Client: The target is a DUF6984 domain-containing protein from Bacteroidota: MAERREVREEELVLVKHLIQLGGENPSDFELPMMVDDYENAVMGSINFTEPEKSPYKGDIVQVVYRDVDRVPVVITLTKNENNEILDMDFWKKDFSKLQQYPKPEDVQIFNNNGLV

The starting nanobody is: QVQLVESGGGLVQAGDSLRLSCAASGRTDGVLGYGWFRQAPGKERERVASISYLFRSIDYADSVKGRFTISRDNAKRTLYLQMNTLKPEDTAVYYCAAVERNDKWYWGQGTQVTVSS

Co-folded model of the target and the binder:
């Protein structure tokens, strides 16, 4: 199922940036140094905190960027009811493999009412 | 848990058409998209066509645009791939996939399509 590994620097940098974009302070969160990505993960999603530890509370922020193949990717950062970072979910429009991980400057706030 | 069963594959001649079906069962309320993928011998699995509910969009690989059409029958919970003007290069095992949050993928066992010249 999931295989635990050390968090990558690019993932940690992105999470901290997303917390700030969501109007919160990264120093208010204790980010785990180990993450799960699913064995068949294609689009780059990772899990920071096990869902059974505490239930999902809400989204901190949703952002969007274009991969190098120009396909949009929506990224959602979430938290649980203990206010721990839960997961960072990547959703690429056409389900193709993520080609390049985004830098903080590449992402911008995603407005859900723009899905239509 | 989503369970997927493909059908409709077979041996055909170049220029022929085939329609693949993918029956979905189980808990589908978490599914955010469906797709058809294929894998030819010695090649990596590739996306053929996809439906994304988040983006409300349908996408095709360049190699099949204008020839293949993905569709869905909600009442039957069945995904289709209409494949027209088949070419030998389309020979592959075709897989149906369902995708949920956090890169959670469910796959069928595949159906073989063989296109002879």
């Amino acid at each position: 199922m999931a295989e635990r590994r050390e968090v990558r620097e690019e993932e940690l940098v992105l999470v901290k940036h997303l917390i700030q974009l969501g109007g919160e302070n990264p120093s208010d969160f204790e980010l785990p140094m180990m993450v799960d990505d699913y064995e068949n993960a294609v689009m780059g999603s990772i899990n920071f905190t096990e869902p059974e530890k505490s239930p999902y509370k809400g989204d901190i922020v949703q952002v969007v960027y274009r991969d190098v193949d120009r396909v949009p990717v929506v990224i959602t950062l979430t938290k649980n009811e203990n206010n721990e970072i839960l997961d960072m979910d990547f959703w690429k429009k056409d389900f193709s493999k993520l080609q390049q991980y985004p830098k903080p400057e590449d992402v911008q706030i995603f407005n859900n009412n723009g899905l239509v | 848990q989503v369970q997927l069963v493909e059908s409709g594959g077979g041996l055909v001649q170049a220029g022929d058409s085939l329609r693949l079906s993918c029956a979905a069962s189980g808990r589908t309320d978490g599914v955010l998209g469906y797709g058809w993928f294929r894998q030819a011998p010695g090649k990596e699995r590739e996306r053929v066509a996809s439906i994304s509910y988040l983006f409300r969009s349908i996408d095709y690989a360049d190699s099949v645009k204008g020839r293949f059409t993905i569709s869905r029958d909600n009442a039957k919970r069945t995904l289709y791939l209409q494949m027209n003007t088949l070419k030998p290069e389309d020979t592959a095992v075709y897989y149906c996939a369902a995708v949920e949050r956090n890169d959670k993928w469910y796959w069928g066992q595949g159906t073989q399509v063989t296109v002879s010249s």

How does it sit?

Consultant: The structures and binding effects here are all inferred by computation, not observed. Binder L32, L54, F55, V99 and W105 cover a hydrophobic surface including target V74, W91 and F95. Binder R47, D59 and R101 form salt bridges, while binder D103 hydrogen-bonds to the target's loop backbone from V42 to S45.

Client: Binder L32 rests against target W91. What does L32F do?

Consultant: It is predicted to bind worse than the start, which remains the current lead. No reliable pose emerges, so crowding by the larger ring is only a guess.

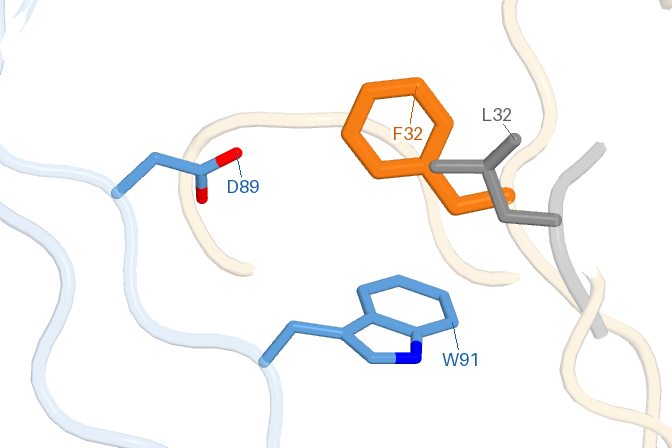
L32F is shown with the old side chain gray, the new one orange, and target D89 and W91 blue. These views use one predicted model apiece and draw its polar contacts as dashes; the text follows the consensus of the predictions, so the two can differ.

Client: And N102K? The asparagine touches target Y38 and hydrogen-bonds to D87 and, through its backbone, D89.

Consultant: Predicted binding is about the same, so the lead stays. Lysine forms a salt bridge with target D87 while binder R101 loses its own, perhaps an even trade.

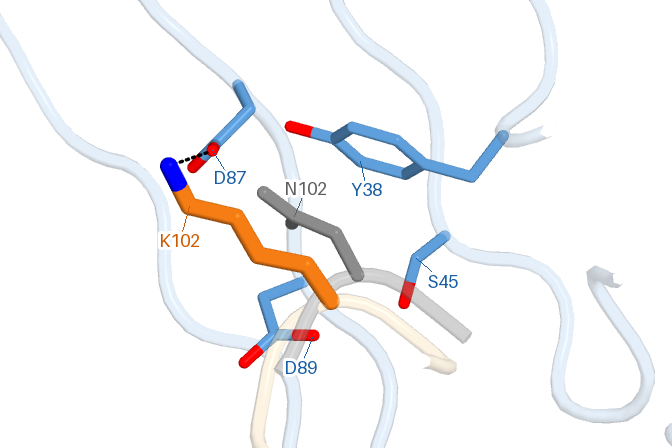
N102K appears beside target Y38, S45, D87 and D89.

Client: What about D59S/W105L? Binder D59 pairs with target K93 and touches D94, while W105 meets target V42 and F95.

Consultant: That variant is far less likely to bind, by the model, and cannot be placed with confidence. Losing either the charge or the aromatic surface could be responsible.

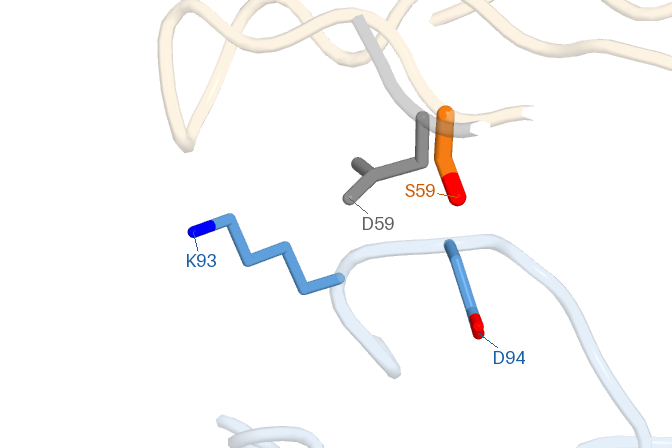
D59S is shown with target K93 and D94.

Client: Binder G33 only grazes target W91 and F95. How does G33S fare?

Consultant: It is expected to help, and becomes the current lead. Serine lies against target W91, plausibly filling space that glycine leaves empty. Binder N102 also gains a hydrogen bond to target Y38, although binder R47 loses its salt bridge.

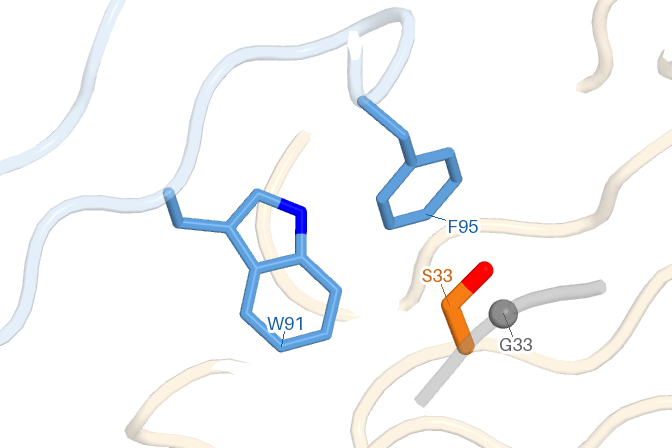
G33S is drawn with target W91 and F95.

Client: Then S33M/L54I? That serine contacts target W91, and the leucine touches target V74, W91 and F110.

Consultant: The pair is predicted to bind worse and is dropped. Methionine reaches target F95 as well, while isoleucine gives up F110. The contacts do not reveal which replacement is costly.

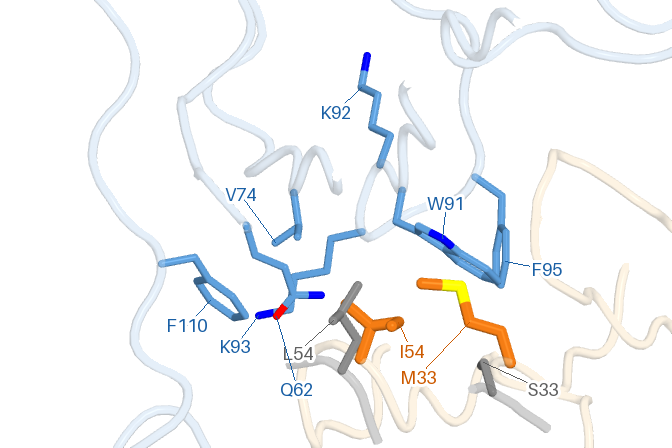
S33M/L54I appears among target residues including V74, W91, F95 and F110.

Client: What of F55W/D103Y? Binder F55 nestles among target P72, V74, W91 and K93. Binder D103 touches target A41 and M43 and hydrogen-bonds to the V42 backbone.

Consultant: Together they are expected to hurt greatly. There is no dependable pose to inspect, but both side chains grow, and either might overfill its site.

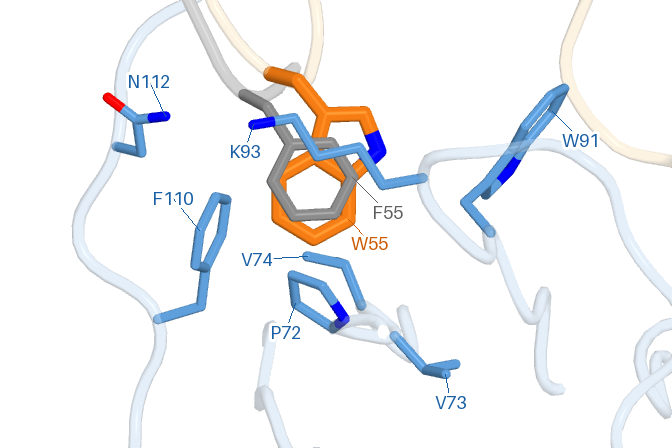
F55W is shown with nearby target residues, including P72, V74, W91 and K93.

Client: Binder W105 now leans on target F95. What happens with W105F?

Consultant: The model makes this variant more likely to bind, and it takes over as the current lead. Phenylalanine keeps the contact, and binder framework residue F37 now reaches target F95 too. The smaller ring may let its neighbours settle closer.

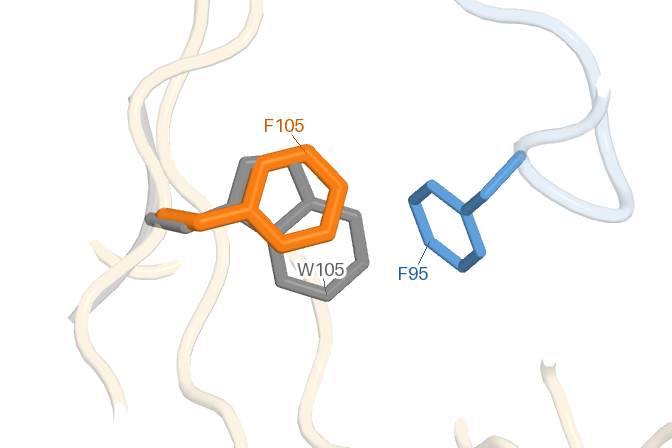
W105F is pictured beside target F95.

Client: And E100I, where the glutamate hardly meets target W91?

Consultant: It is predicted to bind far worse. Isoleucine makes just as little contact, but binder N102 loses hydrogen bonds to target Y38 and D87, and binder D103 comes near the like-charged target D89. The glutamate may support the shape of the CDR3 loop.

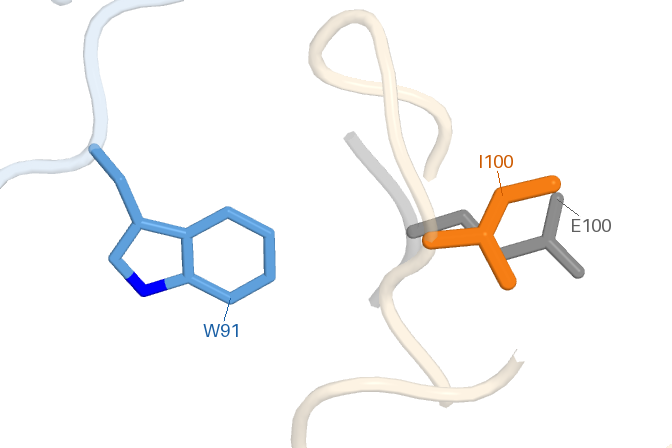
E100I is shown with target W91.

Client: How about F55E? The ring currently contacts target P72, V74, W91, K93 and L115.

Consultant: By the model, binding is much less likely, and the lead is unchanged. The pose is uncertain, but a charged carboxylate probably suits this largely nonpolar patch poorly, despite the nearby lysine.

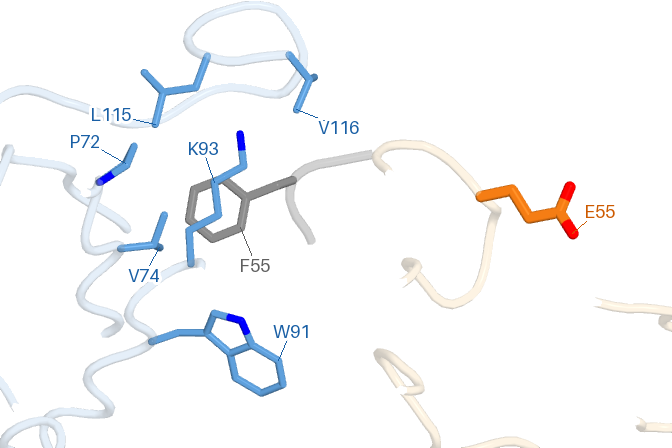
F55E is laid onto the earlier design's pose, near target P72, V74, W91 and K93.

Client: What about L54I/N102L? Binder L54 touches target V74, W91 and F110, while N102 hydrogen-bonds to target Y38, D87 and D89.

Consultant: This pair is predicted to bind better, and both replacements carry forward. Binder I54 retains target V74 and W91. Binder L102 gives up side-chain hydrogen bonds but lies against target Y38, D87 and D89, keeping the backbone bond. Binder R101 gains a salt bridge to target D89. Packing may compensate for the lost polar contacts, though neither replacement can be credited alone.

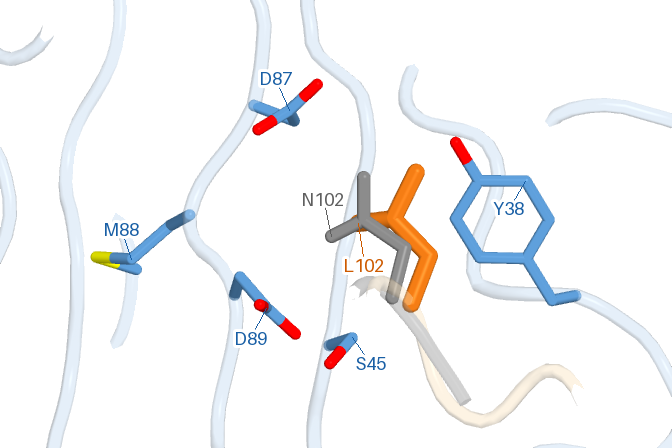
N102L is drawn with target Y38, S45, D87, M88 and D89.

Client: And S52N/V99I? The serine now just brushes target W91, and the valine sits against W91 and F95.

Consultant: They are expected to help, giving a new current lead. Binder N52 contacts and hydrogen-bonds to target W91, while binder I99 keeps both rings. Binder F105 gains target M43, though binder R101 loses its bridge to D89. Fuller coverage of the two rings is a plausible joint explanation.

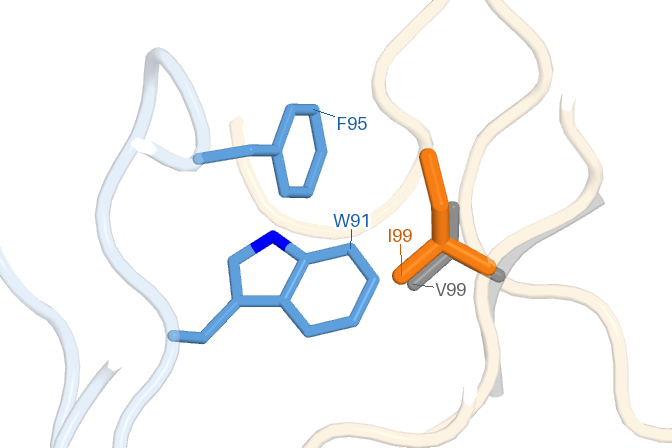
V99I appears with target W91 and F95.

Client: What does F55L/L102N do? The phenylalanine spans target P72, V74, W91, K93, F110 and V116, and the leucine meets target Y38, D87 and D89.

Consultant: That variant is less likely to bind, by the model. Binder N102 recovers its hydrogen bonds, but L55 reaches only target V74, K93 and L115, and binder N52 loses its bond to target W91. Reduced hydrophobic coverage may outweigh the polar gains.

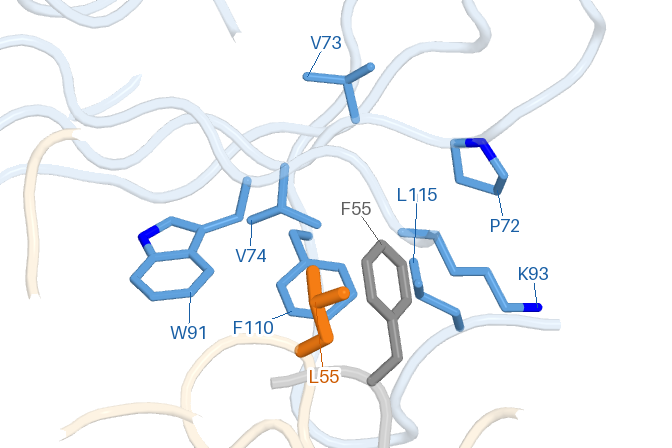
F55L is shown among target residues including P72, V74, W91, K93 and L115.

Client: How about S33G/D103N? Binder S33 touches target W91 and F95, and D103 hydrogen-bonds along the target backbone from V42 to S45.

Consultant: The combination is expected to hurt. Glycine scarcely reaches either ring. Asparagine keeps a bond to target S45 and finds the F90 backbone, but loses the run of loop backbone bonds, which probably favors a carboxylate. Either loss could matter.

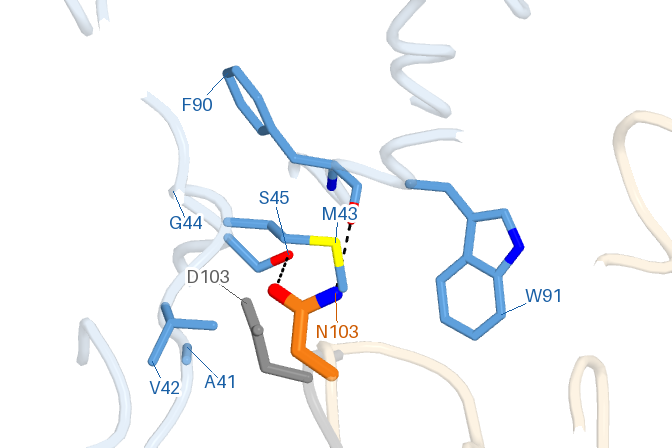
D103N is pictured with target A41 through S45, F90 and W91.

Client: Binder I99 rests on target W91 and F95. What about I99H?

Consultant: Predicted binding is far worse. Histidine still touches both rings, but binder F37 loses target F95, and binder N52 loses its hydrogen bond to target W91. A flat, polar ring may fit this hydrophobic spot poorly and unsettle its neighbours.

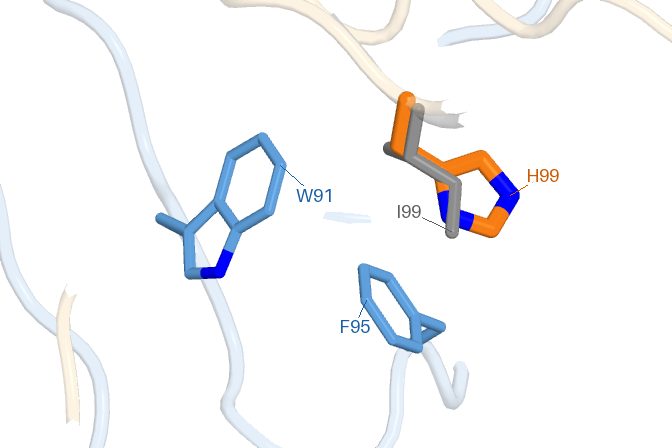
I99H is drawn beside target W91 and F95.

Client: And I99D/D103T, changing that same isoleucine and the aspartate that holds the target's V42 to S45 loop?

Consultant: It is expected to hurt badly, and yields no trustworthy pose. Burying a charge against aromatic rings could be costly, as could removing the loop's carboxylate partner.

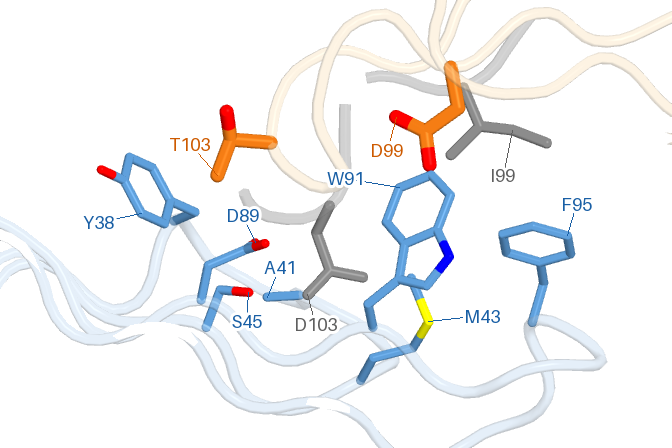
I99D/D103T is laid onto the earlier design's pose, with target residues including A41, M43, S45, W91 and F95.

Client: What of R56I/D59N? Binder R56 only skims target N112, while D59 forms a salt bridge with target K93.

Consultant: This variant is predicted to bind much worse. Isoleucine stays peripheral, asparagine loses the salt bridge, and binder F37, F55 and F105 each shed a contact. The missing charge pair is a reasonable suspect, but no variant isolates it.

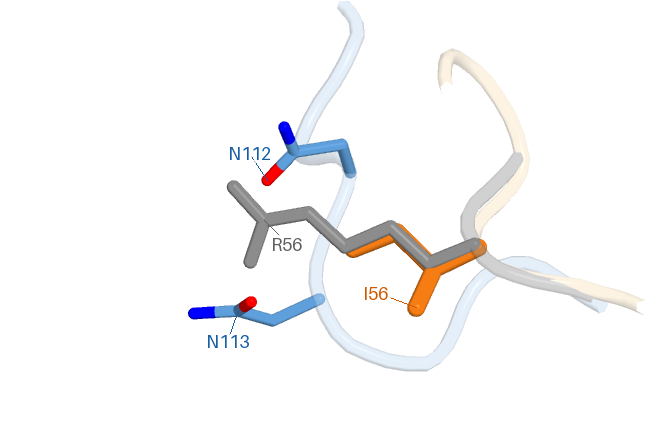
R56I appears with target N112 and N113.

Client: Which design comes out best overall?

Consultant: The one carrying G33S/S52N/L54I/V99I/N102L/W105F. It has a confidently modelled interface and is predicted to bind far better than the start: QVQLVESGGGLVQAGDSLRLSCAASGRTDGVLSYGWFRQAPGKERERVASINYIFRSIDYADSVKGRFTISRDNAKRTLYLQMNTLKPEDTAVYYCAAIERLDKFYWGQGTQVTVSS

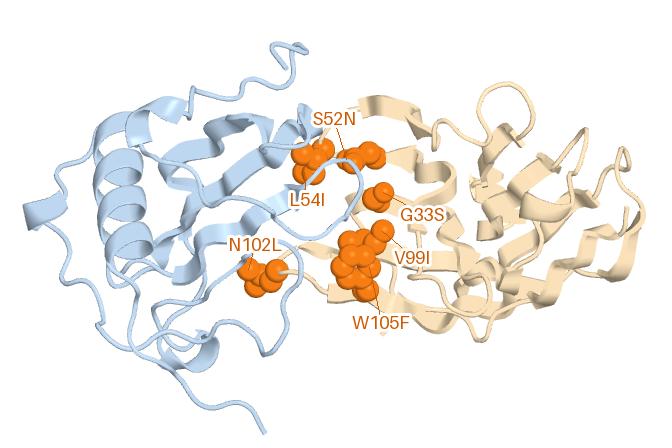
The whole final complex shows the target pale blue, the binder pale orange, and side chains that differ from the start as orange spheres.

Client: So what does this target want from a binder?

Consultant: The predictions favor close, mostly hydrophobic coverage of target W91 and F95. On the binder, that means aliphatic L32, I54 and I99, small S33, hydrogen-bonding N52, and phenylalanines at 37, 55 and 105. Binder position 102 accepts varied side chains while keeping its backbone bond to target D89. The predictions also favor keeping binder D59 opposite target K93 and binder D103 against the target's V42 to S45 loop, though that evidence comes from paired replacements. They disfavor a bulky ring at binder position 32, glutamate at 55, polar side chains at 99, and isoleucine in place of E100, however little that residue touches the target.